Q: What is the target, and where does the binder sit?

A: It is a bacterial DNA-binding protein of the MmcQ/YjbR family. The binder, a nanobody, sits on a patch of loops and neighbouring strands. All structures and outcomes here are computed predictions, not laboratory measurements.

Q: The target sequence is: MKREEIYEYVKKQYGTVPEYLWRESPESAVLRHPNGKWYAVIMQVEKSRLGLEGDTKVDIIDVKCDPDMVGLLTQTYGFLPGYHMNKKYWITMLLDGTVSEAKILDFLDMSYDLIDGNV

The starting nanobody is: EVQLVESGGGLVKPGGSLRLSCAASGFPFIPPYMAWFRQAPGKEREFVSAININGVANYADSVKGRFTISRDNAKNSLYLQMNSLRAEDTAVYYCAAWVPTSLFREEQYWGQGTLVTVSS

Folding the sequences together gives this model.
């Protein structure tokens, strides 16, 4: 699933517009819940920095996750410990086709719901 | 020192109006995201409304159509116009701001609150 398709989904579903908060990483996007908390972060990262083979870049999405699920999910193909985020509460999904669109949206919606209950 | 200072709270009858202000000072730059929250006695703090730097606003369902959030970036100020006030709007209203600090990091700031009482 491409980042542009994620942006279209969250705009329609949640009214989210991506925010670009850092000059040093202008392509990195924050998806913010109205309560001010982030429910996703989208970045472009060299595969080697993720422990993957190759020297090309891949898009990733970080989402908040139930900490009881993190350990199991990070053993699943296409899921990694939350990159640049608190690895207890965040997971990373590859946006290169490794994770199905349905799964990406399911975890994105779960992250939004987790954040919605917190202020 | 960074400060958020709310004002404009008071006592008003049901159906009345109030305008809340929040003056932000000591920030190194205009906060990209600002919001109003409220807390009624014995209840959890709840979201009211938020606005980004471009003026795109969000509202809790309970206040849609009655409240209007706005900001003045030149004055670094946040406003909440509250119309058609109801008894259930009685709460302490808090201004909040989120400011990016380092790559993938953000700090949250809160004001001290201003009391709004809606009573006949």
């Amino acid at each position: 699933m491409k980042r542009e398709e994620i942006y279209e989904y969250v705009k329609k579903q949640y009214g989210t517009v991506p925010e670009y908060l850092w000059r040093e990483s202008p392509e990195s996007a924050v998806l913010r819940h109205p309560n001010g908390k982030w429910y996703a972060v989208i970045m472009q990262v060299e595969k080697s920095r993720l422990g993957l083979e190759g020297d090309t870049k891949v898009d990733i999405i970080d989402v908040k996750c139930d900490p009881d699920m993190v350990g199991l999910l990070t053993q699943t193909y296409g899921f990694l410990p939350g990159y640049h985020m608190n690895k207890k509460y965040w997971i990373t999904m590859l946006l290169d086709g490794t994770v199905s669109e349905a799964k990406i949206l399911d975890f994105l919606d779960m992250s939004y719901d987790l954040i919605d209950g917190n202020v | 020192e960074v400060q958020l200072v709310e004002s404009g709270g008071g006592l008003v009858k049901p159906g009345g109006s109030l305008r809340l202000s929040c003056a932000a000072s000591g920030f190194p730059f205009i906060p990209p995201y600002m919001a109003w929250f409220r807390q009624a006695p014995g209840k959890e703090r709840e979201f009211v409304s938020a606005i980004n730097i471009n003026g795109v606003a969000n509202y809790a369902d309970s206040v849609k159509g009655r409240f209007t959030i706005s900001r003045d970036n030149a004055k670094n100020s946040l406003y909440l116009q509250m119309n058609s006030l109801r008894a259930e709007d009685t709460a302490v209203y808090y201004c909040a701001a989120w400011v990016p600090t380092s790559l993938f990091r953000e700090e949250q700031y809160w004001g001290q609150g201003t009391l709004v009482t809606v009573s006949s």

Should tryptophan in place of the binder's Ala50, asparagine in place of Trp98 and isoleucine in place of Leu103 go into affinity maturation?

A: No; predicted binding falls sharply, with no reliable pose. Originally, CDR2's Ala50 grazes target Pro34, while in CDR3, Trp98 rests on target Asn35 and Gly36, and Leu103 on target Trp22 and Glu24. Crowding at 50 or lost packing could be responsible.

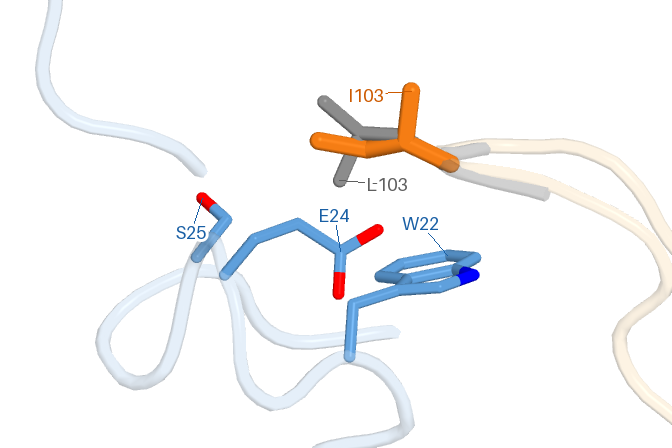
Isoleucine (orange) in place of Leu103 (gray), with target Trp22, Glu24 and Ser25 (blue). Only one of the repeated predictions is pictured each time, with dashes for its possible hydrogen bonds; the description keeps to bonds found in a majority of the models.

Q: In the model, do tyrosine in place of Asn58 and glycine in place of Ser102 tighten or loosen the complex?

A: They tighten the modelled complex, making this variant the current lead. In CDR2, Tyr58 keeps the contact with target Pro34 and adds a hydrogen bond to target Gly15's backbone. CDR3's Gly102 retains a backbone hydrogen bond to target Trp22, which needs no side chain. Tyrosine's longer reach may explain the gain, though neither substitution is tested alone.

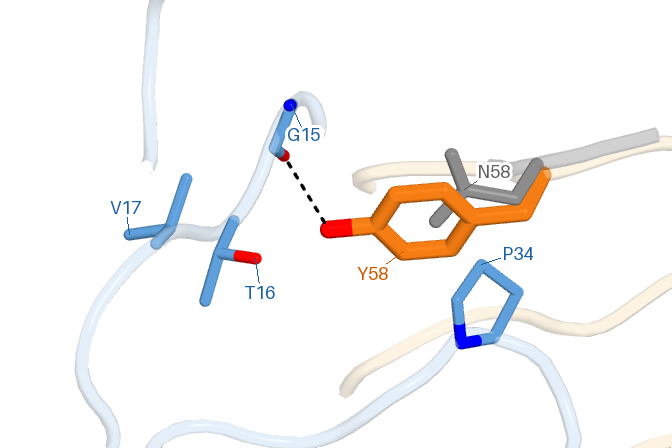
Tyrosine in place of Asn58, with target Gly15 and Pro34.

Q: Would threonine in place of Ala57 and valine in place of both Pro100 and Gln108 tighten or loosen the grip?

A: Tighten it, by prediction, so all three join the current lead. CDR3's Val100 lies against target Leu21, as proline does, while positions 57 and 108 make no lasting contact before or after. Binder Trp98 gains a hydrogen bond to target Gly36's backbone, perhaps because CDR3 settles differently without proline.

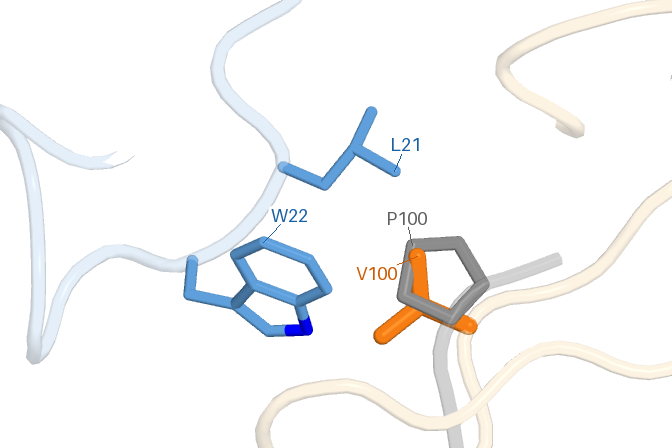
Valine in place of Pro100, with target Leu21 and Trp22.

Q: Do glutamate in place of Phe29 and serine in place of Asn52 strengthen the hold?

A: Yes, predicted binding strengthens, and both carry forward. CDR1's position 29 has no stable contact either way, and CDR2's position 52 gives up a faint touch on target Glu19. Binder Val56 now meets target Val17, and Tyr58 nestles against target Gly15. CDR2 may sit closer, but the substituted residues' own contacts don't explain the gain.

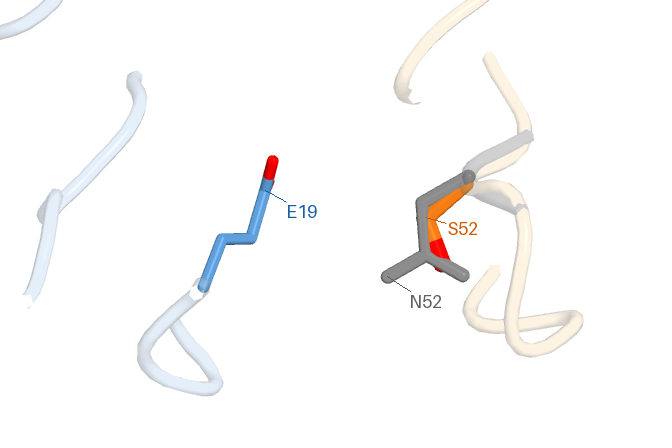
Serine in place of Asn52, with target Glu19.

Q: Do glycine in place of Tyr33, tyrosine in place of Val56 and phenylalanine in place of Tyr58 build on the current lead or undermine it?

A: They undermine it badly, leaving no dependable predicted pose. CDR1's Tyr33 normally covers target Arg32, Pro34 and Gly36 and hydrogen-bonds to that proline's backbone. Glycine removes this side chain, phenylalanine lacks the hydroxyl for target Gly15, and Tyr56 may crowd target Val17.

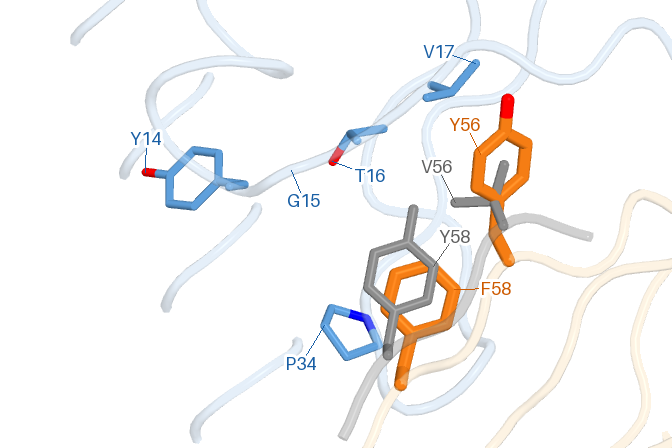
Phenylalanine in place of Tyr58 and tyrosine in place of Val56, with target Gly15, Val17 and Pro34.

Q: Should arginine in place of Pro32 and leucine in place of Phe104 go forward?

A: No; expected binding is far weaker, with no convincing pose. CDR1's Pro32 touches target Leu21, an unlikely partner for a charged side chain. CDR3's Phe104 nests among target Trp22, Ser28, Val41, Met43 and His84, a space leucine would fill less fully. This variant cannot separate the two effects.

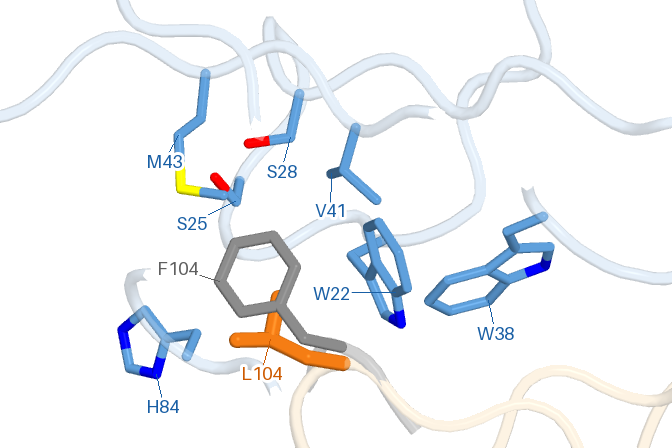
Leucine in place of Phe104, overlaid on the earlier pose, with target Trp22, Val41, Met43 and His84.

Q: Do arginine in place of Pro32, aspartate in place of Tyr33 and tryptophan in place of Glu106 tighten or loosen the modelled complex?

A: They loosen it greatly, and no clear pose is predicted. CDR3's Glu106 normally forms a salt bridge with target Arg32 and both touches and hydrogen-bonds to target Trp38. Tryptophan cannot supply that charge, and the other substitutions probably disturb CDR1's packing.

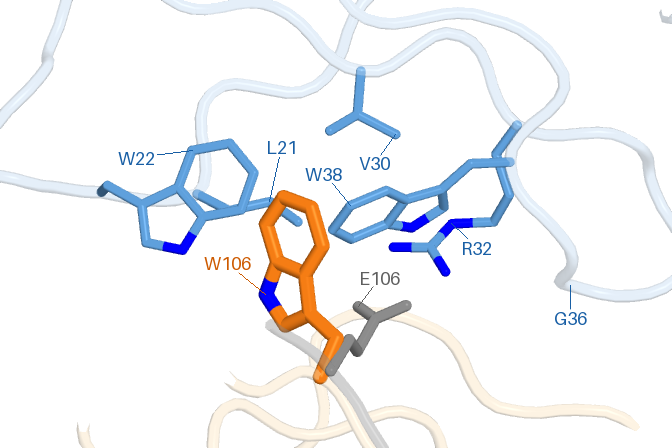
Tryptophan in place of Glu106, overlaid on the earlier pose, with target Arg32 and Trp38.

Q: Would phenylalanine in place of Val56 and lysine in place of Trp98 tighten or loosen the grip?

A: Loosen it considerably, the model predicts. Phe56 still meets target Val17. Lys98 keeps the hydrogen bond to target Gly36 but loses target Asn35 and brings positive charge near target Arg32, suggesting repulsion. Binder Tyr58 also stops resting on target Gly15, and extra hydrogen bonds from binder Tyr33 do not compensate.

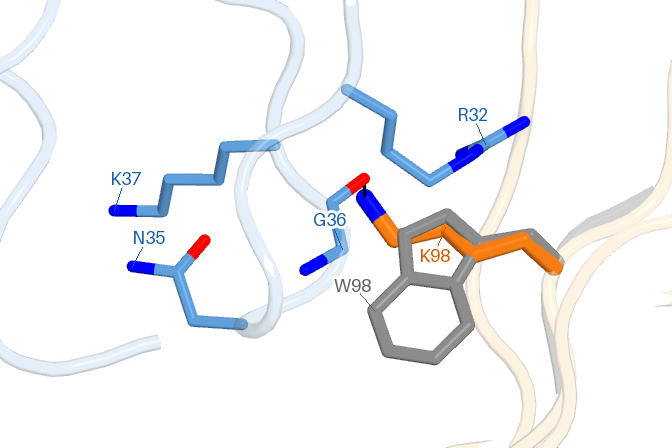
Lysine in place of Trp98, with target Arg32, Asn35 and Gly36.

Q: Do alanine in place of Val99, glycine in place of Phe104 and glutamate in place of Arg105 strengthen the hold?

A: No, predicted binding gets much weaker, without a trustworthy pose. In the current lead's CDR3, Val99 has no persistent contact and Arg105 only brushes target Trp22 and Trp38. Emptying Phe104's largely hydrophobic niche is a plausible cause, though the charge reversal may contribute.

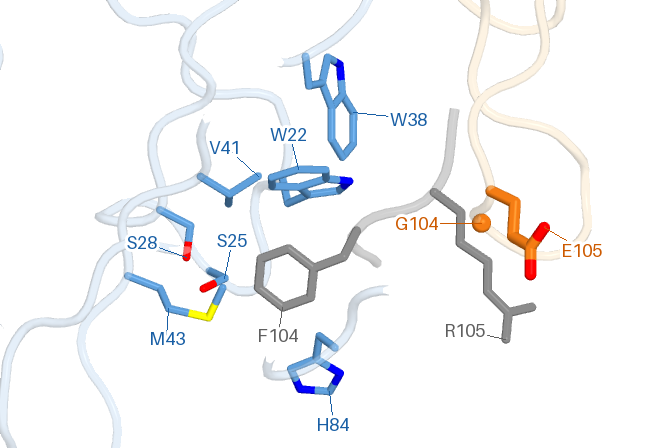
Glycine in place of Phe104 and glutamate in place of Arg105, overlaid on the earlier pose, with target Trp22, Trp38 and His84.

Q: Does tryptophan in place of both Tyr58 and Val100 build on the current lead or undermine it?

A: It severely undermines predicted binding, and the pose becomes uncertain. Tyr58 fits against target Gly15 and Pro34, and Val100 against target Leu21. Tryptophan may be too bulky at either spot, and it lacks tyrosine's hydroxyl.

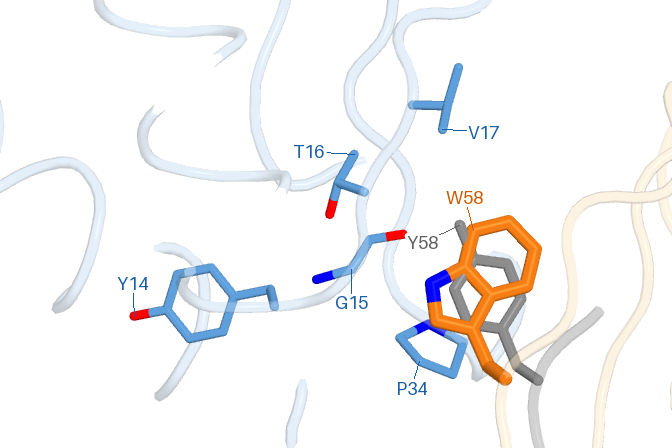
Tryptophan in place of Tyr58, with target Gly15 and Pro34.

Q: Should phenylalanine in place of Leu103 and leucine in place of Phe104 go into affinity maturation?

A: They are optional; predicted binding is about the same, so the current lead stays. Position 103 keeps target Trp22 and trades target Glu24 for Ser25. Leu104 retains target Trp22, Met43 and His84 but loses Ser28 and Val41, while binder Val100 gains target Trp22. Leucine is tolerated here, which casts suspicion on arginine in place of Pro32 in their earlier pairing, although Phe103 may be compensating.

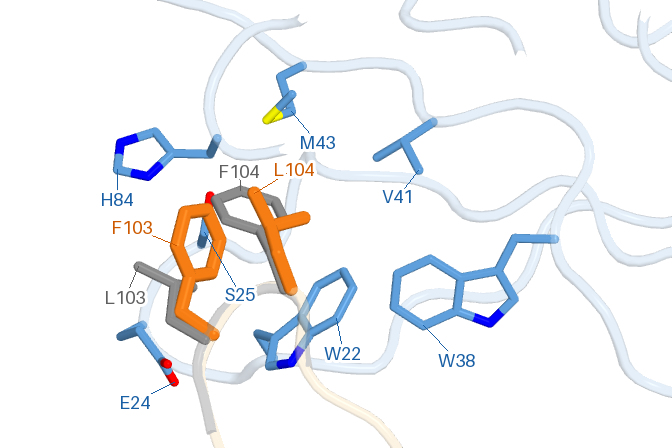
Leucine in place of Phe104 and phenylalanine in place of Leu103, with target Trp22, Ser25, Met43 and His84.

Q: In the model, do methionine in place of Phe104 and isoleucine in place of Glu106 tighten or loosen the complex?

A: The modelled complex loosens drastically and has no settled pose. Methionine keeps position 104 hydrophobic, but isoleucine cannot reproduce glutamate's polar bonds to target Arg32 and Trp38. That seems the likelier cause, though it is not isolated.

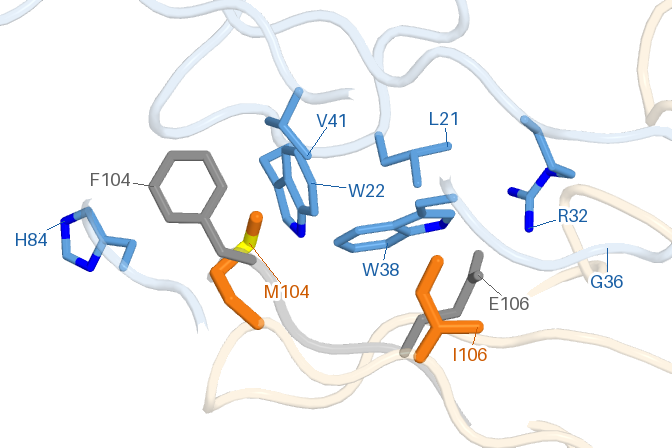
Methionine in place of Phe104 and isoleucine in place of Glu106, overlaid on the earlier pose, with target Trp22, Arg32 and Trp38.

Q: Would aspartate in place of Tyr33, methionine in place of Ala50 and serine in place of Trp98 tighten or loosen the grip?

A: Loosen it sharply, by prediction, with no credible pose. Two rings covering the target's Pro34 to Gly36 loop give way to small polar groups, and methionine adds bulk where alanine skims target Pro34.

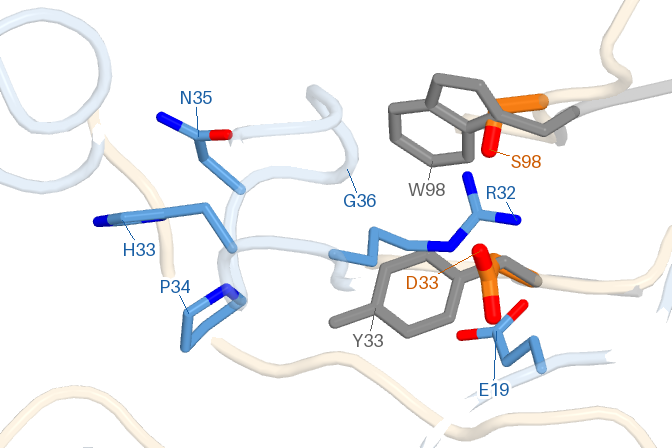
Aspartate in place of Tyr33 and serine in place of Trp98, overlaid on the earlier pose, with target Pro34, Asn35 and Gly36.

Q: Do isoleucine in place of Tyr58 and asparagine in place of Leu103 strengthen the hold?

A: No, computed binding is far weaker, and the pose shifts. Ile58 loses target Gly15 and Pro34, while Asn103 loses target Glu24 and only grazes Trp22. The binder's framework Phe47 also leaves target Asn35. Shorter reach at 58 and polarity at 103 may both matter.

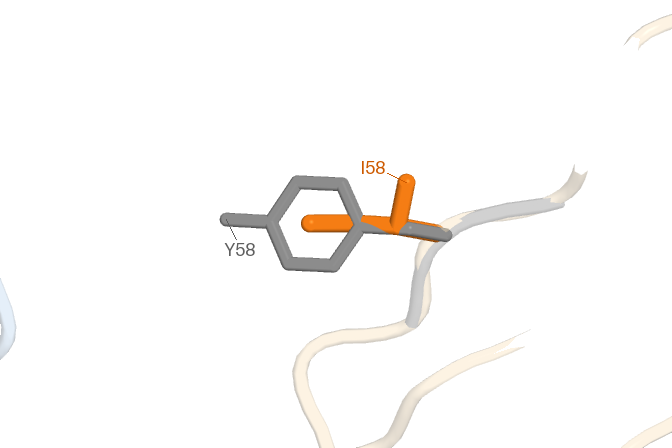
Isoleucine in place of Tyr58, with the old binder overlaid on the new pose and no target residue close enough to draw.

Q: Do glutamate in place of Tyr33 and lysine in place of Arg105 build on the current lead or undermine it?

A: They undermine predicted binding heavily, leaving no reliable placement. Lysine preserves the charge at a marginal contact, so losing tyrosine's ring against target Pro34 is the more plausible cause.

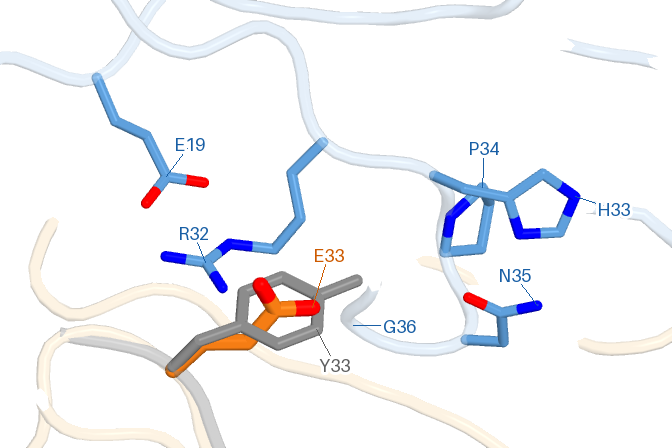
Glutamate in place of Tyr33, overlaid on the earlier pose, with target Arg32, Pro34 and Gly36.

Q: Should glycine in place of Tyr33, arginine in place of Tyr58 and aspartate in place of Glu106 go forward?

A: No; expected binding drops steeply, and the pose is unresolved. Both tyrosines touching target Pro34 disappear, and aspartate, though still negative, may be too short to bridge target Arg32 and Trp38.

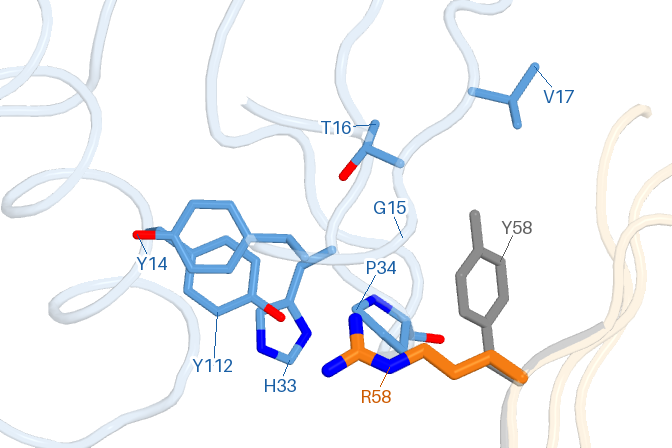
Arginine in place of Tyr58, overlaid on the earlier pose, with target Gly15 and Pro34.

Q: Do leucine in place of Tyr33 and alanine in place of Arg105 tighten or loosen the modelled complex?

A: They loosen it greatly, with no firm pose predicted. Leucine is hydrophobic but offers target Pro34 neither a flat ring nor a hydroxyl. Losing arginine's light touch on target Trp22 and Trp38 could also count.

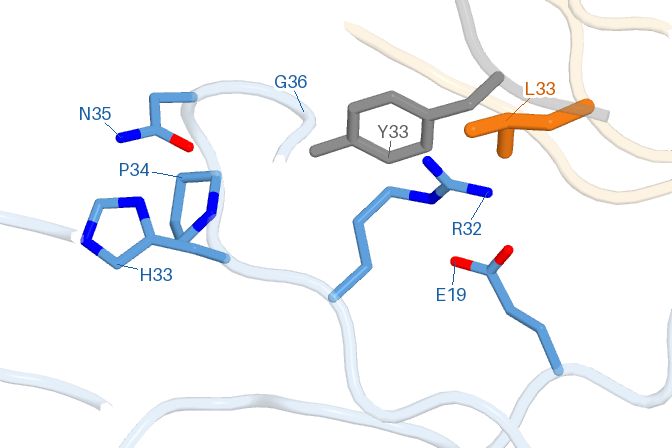
Leucine in place of Tyr33, with target Arg32, Pro34 and Gly36.

Q: Which design comes out best?

A: The one carrying Glu29, Ser52, Thr57, Tyr58, Val100, Gly102 and Val108. Its predicted binding is far better than the starting nanobody's, and its interface is modelled with confidence.

Its sequence is: EVQLVESGGGLVKPGGSLRLSCAASGFPEIPPYMAWFRQAPGKEREFVSAISINGVTYYADSVKGRFTISRDNAKNSLYLQMNSLRAEDTAVYYCAAWVVTGLFREEVYWGQGTLVTVSS

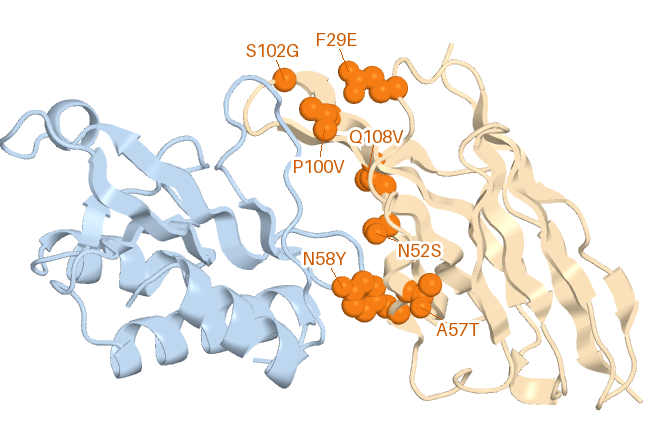
The whole final complex, with the target pale blue, the binder pale orange and side chains that differ from the start as orange spheres.

Q: What does this target want from a binder?

A: The predictions favor aromatic cover for the target's Pro34 to Gly36 loop, from binder Tyr33, Tyr58 and Trp98, each also hydrogen-bonding to target backbone, with support from framework Phe37 and Phe47. They favor hydrophobic residues at binder 103 and 104 around target Trp22, compact nonpolar ones at 32 and 100 beside target Leu21, and glutamate at 106 for target Arg32 and Trp38.

They argue against stripping the rings from that loop, placing positive charge at binder 32 or 98, and adding bulk at 50 or 100. Since every variant combines substitutions, each single-position preference remains an inference.